# Substitutions in a minibinder against a plasmid stabilization protein

The target was a plasmid stabilization protein, with this sequence: MNVIYLESLKKDLKKIKDKKLLKNLSAVFIKLEDVDDLLKISSVKKLSGHPDAYRIRIGDYRLGIYYNENKLSIARFTEINEVSIARFVKRNDIYKVFP

The site was mostly helical. Its hydrophobic middle included Leu13, Leu22, Phe29 and Ile30, beside a strand bearing Val3 and Tyr5. Lys19 and Lys23 formed a basic edge, and Glu33 and Asp34 an acidic one.

The starting binder had 78 residues and met the site mainly through helices 2 and 3: QDMSIEEFARDPELRGIYERVKRRAKRILRILLRAGLSRDQALDAFPDYAREHPGSLSPEMSSQQLEDLGDIAMDELQ

The predicted pose of the binder on its target:
């Protein structure tokens, strides 16, 4: 598949030192290059509220992607704790948008 | 008994296998570099990825052979 790696992804990846995470992440990149359909990846989920946005789960991390007409762009790689994120937004949304 | 990468390259019967395996290693490393991994990150991932995905390389290669192959392939990337 035609895979585009955005600069925001490259910034997310810079400090990863965990060898097992690097191996698992690499396997996903190489598989995305080899498949002709994103839905052949078992851990893919469409994100609601965003056209063409999907995510791939890799352990405690998520790979954020856009997929339209055989063009796949990998935008982010983030560690997401949904409980911690929800609690953080509730506390900070009332008081500030910036740190 | 593990054959060194240099022995693979010298043996006329194995040279074709060596060149094919090296091309596959270069493709893998090129993808990882395009994704934004550093050379060190890509080389950290490569041997274990290759061992776990034998269809991409030869399944008979040892950990040391895969490390040496990764180093050679990375040095040859332009």
């Amino acid at each position: 598949m035609n895979v585009i790696y955005l600069e925001s992804l490259k910034k997310d990846l810079k400090k990863i030192k965990d060898k097992k995470l690097l191996k698992n992440l690499s396997a996903v990149f190489i598989k995305l290059e080899d498949v002709d359909d994103l839905l052949k990846i078992s851990s893919v989920k469409k994100l609601s509220g965003h056209p063409d946005a999907y995510r791939i789960r890799i352990g405690d991390y998520r790979l954020g992607i856009y997929y339209n007409e055989n063009k796949l762009s990998i935008a982010r790689f983030t560690e997401i704790n949904e409980v911690s994120i929800a609690r953080f937004v509730k506390r900070n949304d009332i008081y500030k948008v910036f740190p | 008994q593990d054959m060194s990468i240099e022995e693979f390259a010298r043996d006329p019967e194995l040279r074709g296998i060596y060149e094919r395996v090296k091309r596959r290693a270069k493709r893998i490393l090129r993808i990882l570099l395009r994704a934004g991994l550093s050379r060190d990150q890509a080389l950290d991932a490569f041997p274990d990825y290759a061992r776990e995905h034998p269809g991409s390389l030869s399944p008979e290669m040892s950990s040391q052979q895969l490390e040496d192959l990764g180093d050679i392939a990375m040095d040859e990337l332009q």

All structures and binding outcomes here were computed, and none was measured. Each variant was made from, and compared with, the best design up to that point, called the working design.

## The hydrophobic middle and its borders

Changing binder glutamine 41 to glutamate was strongly disfavored by the calculation. From helix 3, Gln41 had rested against target Leu22 and hydrogen-bonded to the backbone of Leu13, Lys14 and Ile16. The variant could not be placed reliably. Glutamate has nearly the same shape, so the likely cost was a negative charge beside a leucine and backbone carbonyls.

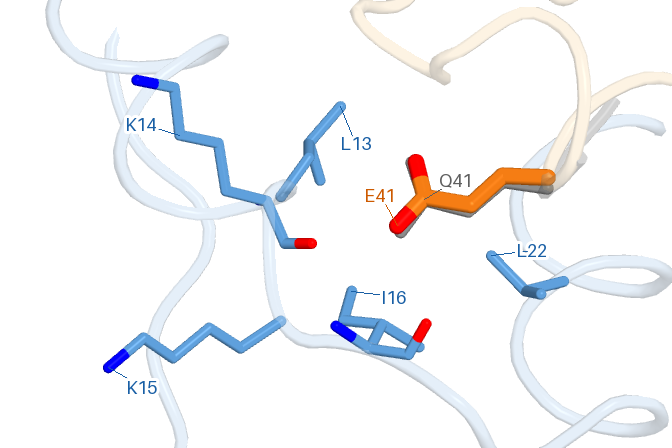
Glutamine 41 to glutamate, overlaid on the earlier pose, with the old side chain gray, the new one orange and target Leu13, Lys14, Ile16 and Leu22 blue. Throughout, dashed lines are the polar contacts of just the one model drawn; a bond that most other predictions lack is treated as absent in the text.

With alanine 35 to glutamate, the binder was predicted to bind far worse. Ala35, on helix 2, had nestled against target Tyr5 and Phe29, and no dependable complex emerged for the variant. A longer, charged side chain presumably fitted poorly against these rings.

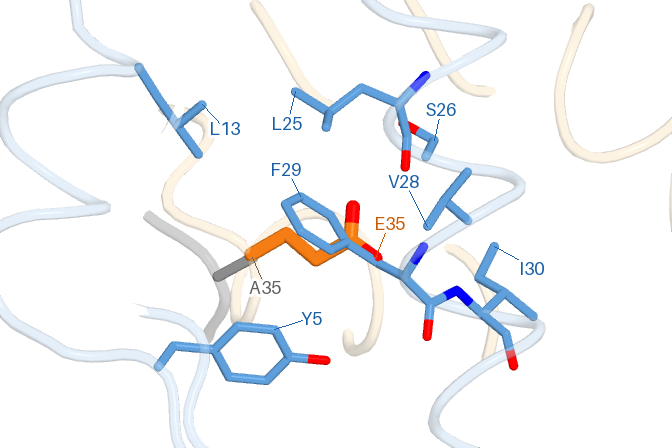
Alanine 35 to glutamate, overlaid near target Tyr5, Leu13 and Phe29.

Alanine 35 to valine was also heavily disfavored. Although valine is hydrophobic, the binding mode became uncertain, suggesting little room for branching beside target Tyr5 and Phe29.

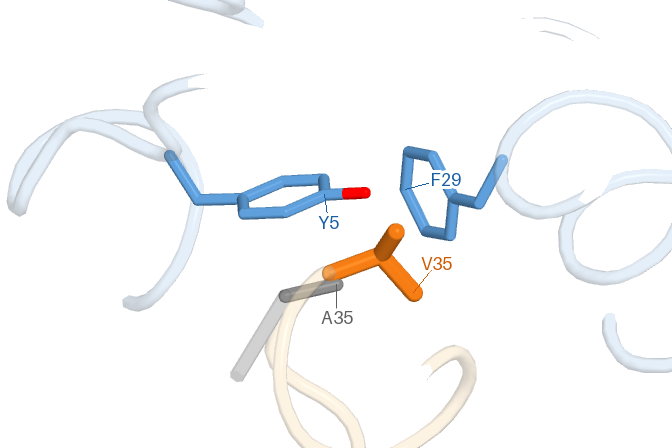
Alanine 35 to valine, overlaid near target Tyr5 and Phe29.

Pairing arginine 34 to alanine with glutamine 41 to glutamate gave much worse predicted binding. Arg34, on binder helix 2, had lain against target Tyr5, hydrogen-bonded to the Val3 backbone and formed a salt bridge with Glu33. A methyl group cannot supply these interactions, but Glu41 alone had already produced the unreliable placement seen here.

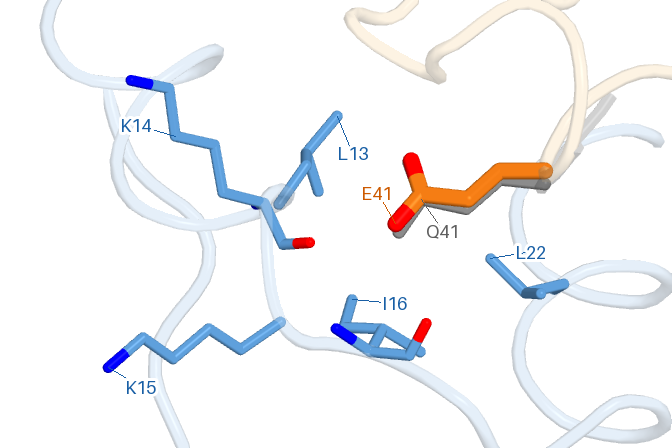
Glutamine 41 to glutamate from this pair, overlaid near target Leu13, Ile16 and Leu22.

Arginine 27 to glutamine, together with glutamine 41 to glutamate, was sharply disfavored. Arg27, also on binder helix 2, had made a salt bridge to target Asp34, which neutral glutamine cannot form. No credible arrangement was found, and Glu41 again obscured any separate effect.

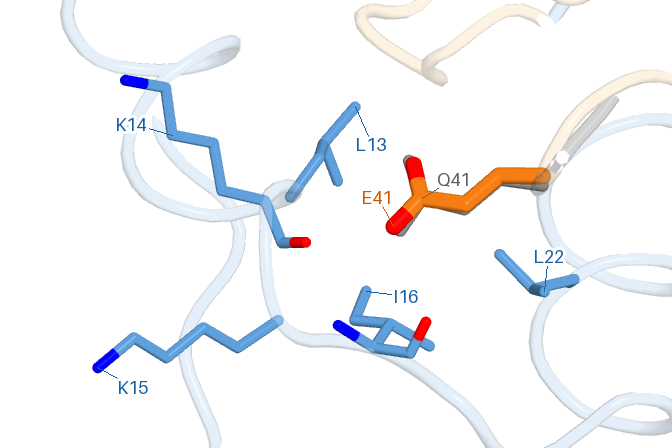
Glutamine 41 to glutamate in this variant, overlaid near target Lys14, Ile16 and Leu22.

The substitution of aspartate 48 to lysine, on helix 3, made predicted binding far worse. Binder Asp48 had paired with the charge of target Lys19 and touched Lys23. Repulsion from these lysines could explain why the variant found no convincing position.

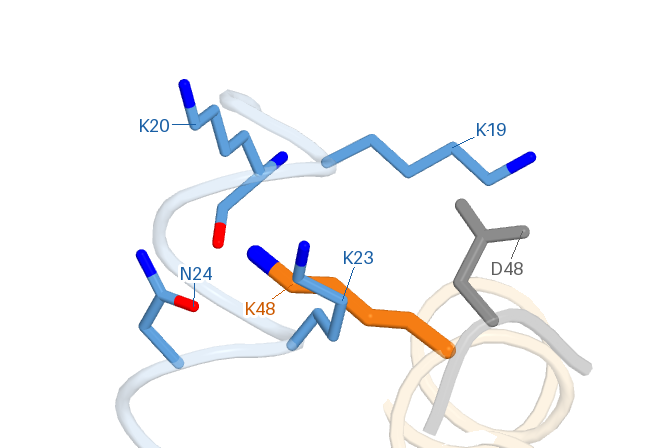
Aspartate 48 to lysine, overlaid near target Lys19, Lys20 and Lys23.

A variant combining isoleucine 28 to arginine with alanine 35 to valine was predicted to bind worse. Both helix 2 positions kept their target partners, Ile30 for Arg28 and Tyr5 and Phe29 for Val35, but binder Ile31 lost contact with Phe29. The contacts did not clearly explain why the penalty was milder than for valine alone.

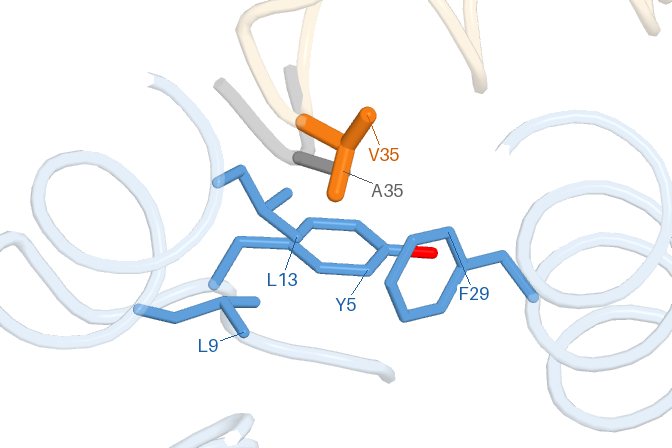
Alanine 35 to valine among target Tyr5, Leu9, Leu13 and Phe29.

## The loop after helix 3

Serine 56 to glutamate with proline 59 to arginine was favored by the calculation, and this variant became the working design. Neither binder loop position touched the target consistently before or after, so contacts did not account for the gain. Altered loop flexibility or charge may have contributed.

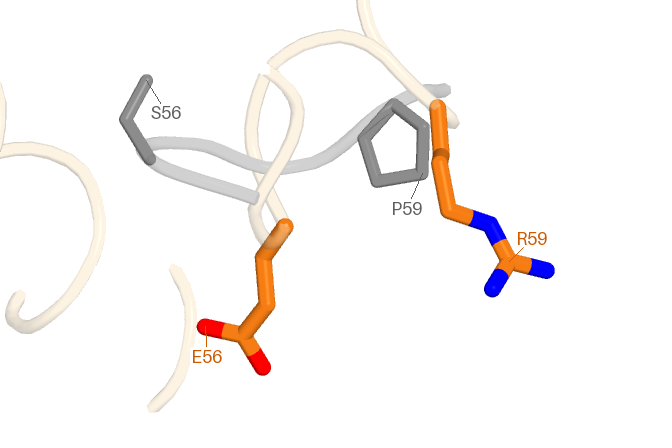
Serine 56 to glutamate and proline 59 to arginine, with the old binder overlaid on the new pose.

## Helix 2 beside target Tyr5 and Glu33

Arginine 34 to phenylalanine worsened predicted binding greatly. The complex was no longer well defined. A phenyl ring might lie against target Tyr5, but it cannot reproduce arginine's bonds to Glu33 and the Val3 backbone.

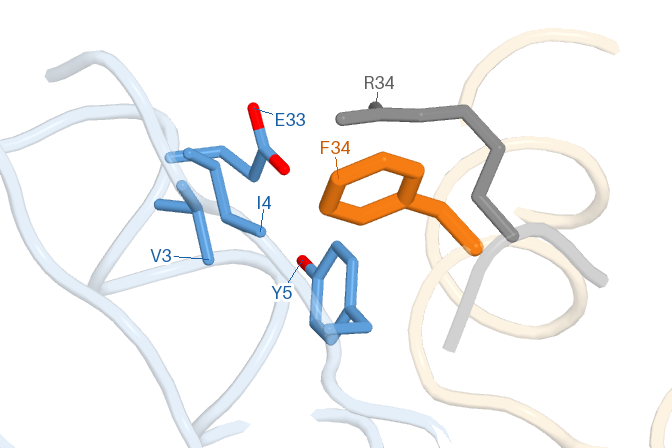
Arginine 34 to phenylalanine, overlaid near target Val3, Tyr5 and Glu33.

Arginine 34 to aspartate was likewise strongly disfavored. It put a short acid where arginine had paired with target Glu33, and docking was unreliable. Both replacements suggested a need for a long, positive hydrogen-bond donor.

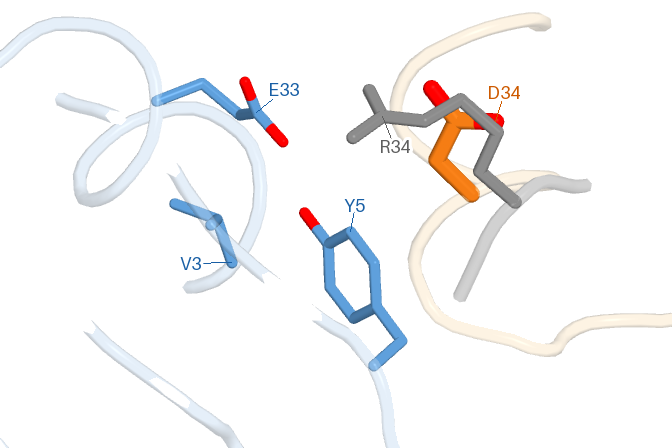
Arginine 34 to aspartate, overlaid near target Val3, Tyr5 and Glu33.

The variant carrying isoleucine 31 to arginine was predicted to bind much worse. Binder Ile31 had sat against target Phe29, Ile30 and Glu33, whereas the variant had no trustworthy pose. Burying a charge there probably cost more than any attraction to Glu33 could repay.

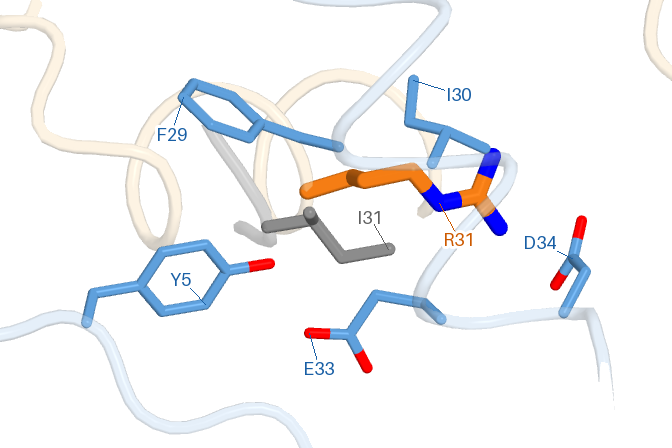
Isoleucine 31 to arginine, overlaid near target Phe29, Ile30 and Glu33.

Isoleucine 31 to valine plus glutamine 41 to glutamate was disfavored by a wide margin. Binder Val31 retained isoleucine's partners. Glu41 still touched target Leu22 but lacked glutamine's backbone hydrogen bonds to Leu13 and Ile16, while binder Leu37 and Ala45 parted from Leu13 and Leu22, respectively. Glutamate was the likelier cause, given its effect alone, although valine was not tested separately.

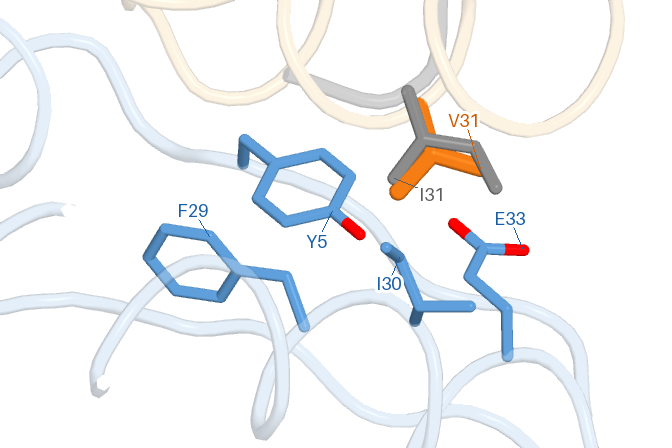
Isoleucine 31 to valine beside target Tyr5, Phe29, Ile30 and Glu33.

## The two helices and the charged edges

Proline 47 to glycine improved predicted binding and was carried forward. Neither residue made steady contact with the target. Elsewhere, binder Arg24 gained a salt bridge to target Asp34, and Arg27 a hydrogen bond to the Glu33 backbone. Binder Ile31 lost target Ile30, and Leu37 and Gln41 lost Leu13. Removing a proline may have relaxed helix 3 and let the binder settle toward the acidic edge.

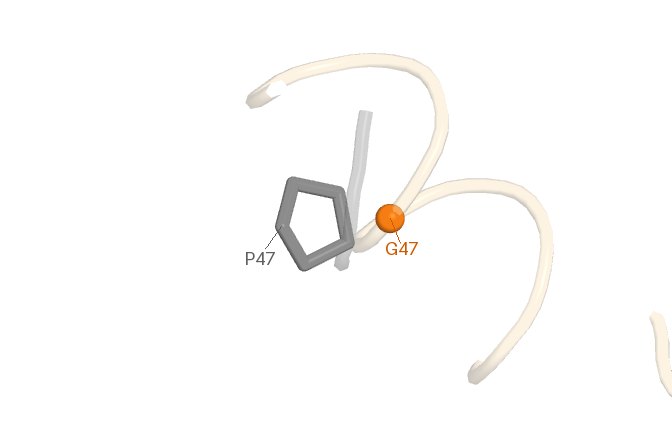
Proline 47 to glycine, with no target residue close enough to draw.

For isoleucine 31 to lysine with alanine 35 to valine, predicted binding was far worse. The binder shifted, with Lys31 reaching target Asn2, Val3 and Tyr5 and forming a salt bridge with Glu33, while Val35 added contacts to Leu9 and Leu13. Binder Arg27 traded its salt bridge with Asp34 for one with Glu33, and Leu32 left target Ser26. The new contacts apparently did not compensate for the displaced helix.

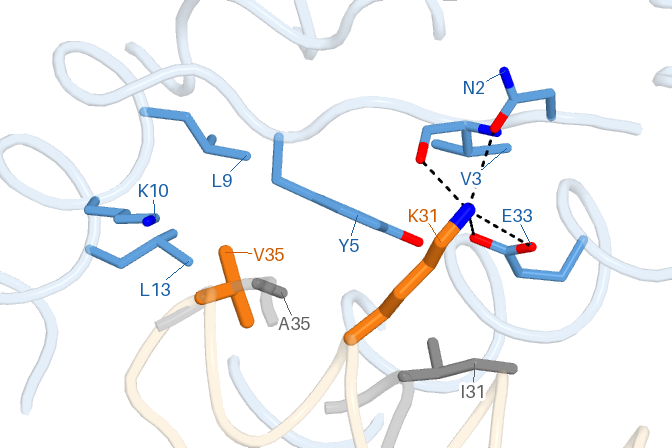
Isoleucine 31 to lysine and alanine 35 to valine near target Asn2, Val3, Tyr5, Leu13 and Glu33.

Arginine 27 to leucine, combined with glutamate 52 to methionine, was heavily disfavored. Binder Leu27 kept none of arginine's hold on target Glu33 and Asp34. On helix 3, the salt bridge from Glu52 to target Lys23 disappeared, and Met52 lay against target Glu82 in a shifted pose. Losing polar anchors at both edges may have allowed that movement.

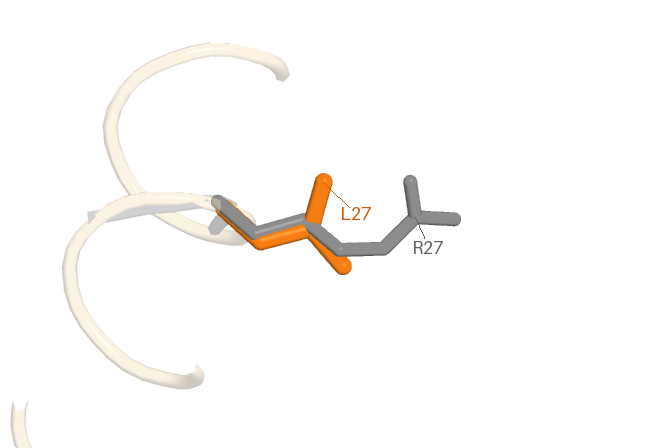
Arginine 27 to leucine, with the old binder overlaid on the new pose.

With glutamine 41 to isoleucine and glutamate 52 to arginine, the binder was predicted to bind better, and both entered the working design. Gln41 had by then retained only its contact with target Leu22, which isoleucine preserved with a nonpolar side chain. Arg52 gave up the salt bridge to target Lys23 but hydrogen-bonded to its backbone and to Asn24. Binder Asp44 now paired with that lysine, although Arg51 brought a like charge close. Neither substitution could be credited alone.

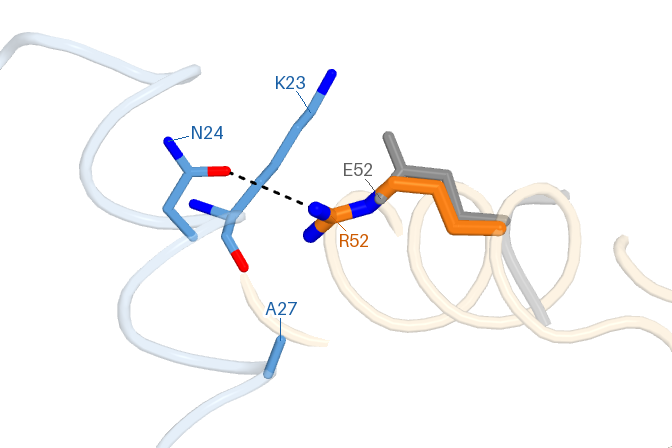
Glutamate 52 to arginine beside target Lys23, Asn24 and Ala27.

Isoleucine 28 to tryptophan with alanine 45 to asparagine was strongly disfavored. Binder Trp28 still met target Ile30, and Asn45 on helix 3, like alanine, only grazed Lys23 and Ser26. However, the salt bridges from binder Arg24 to Asp34 and from Asp44 to Lys23 were lost, though Asp48 gained one to Lys23. The added bulk may have disturbed how the helices sat.

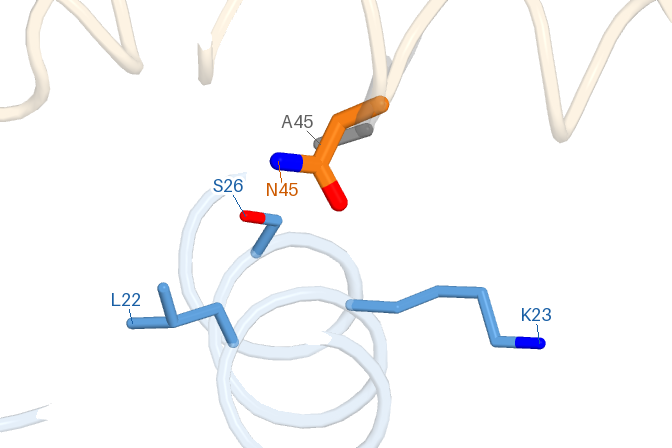
Alanine 45 to asparagine beside target Leu22, Lys23 and Ser26.

## The whole interface

The best design carried glutamine 41 to isoleucine, proline 47 to glycine, glutamate 52 to arginine, serine 56 to glutamate and proline 59 to arginine. It was predicted to bind far better than the start, with a confidently modelled interface.

Its sequence was: QDMSIEEFARDPELRGIYERVKRRAKRILRILLRAGLSRDIALDAFGDYARRHPGELSREMSSQQLEDLGDIAMDELQ

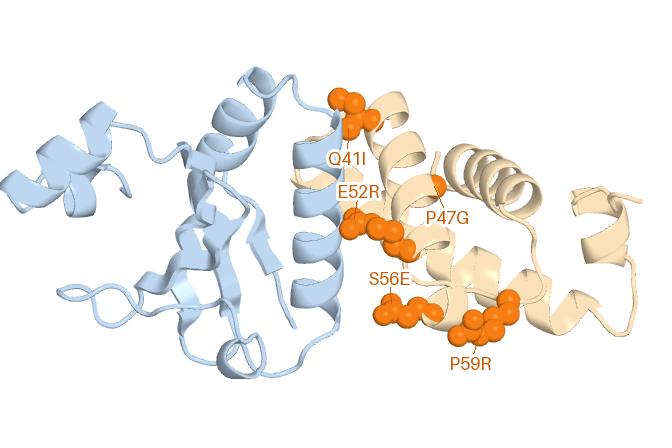
The final complex, with the target pale blue, the binder pale orange and the substituted side chains as orange spheres.

The predictions favored a nonpolar center on the binder: Ile28 and Tyr49 against target Ile30, Ile31 against Phe29, Leu32 against Ser26, a small Ala35 beside Tyr5 and Phe29, and an uncharged residue 41 on Leu22. Around it, they favored arginines at 24, 27 and 34 facing target Glu33 and Asp34, aspartates at 44 and 48 near Lys23, and a long polar residue at 52. Glycine in place of Pro47 and the paired loop substitutions also helped, without gaining steady contacts when introduced.

The calculations argued against glutamate at 41, enlarging Ala35, positive charge at 31 or 48, and replacing Arg34. Added bulk at 28 and 45, and hydrophobic replacements at 27 and 52, were disfavored as pairs.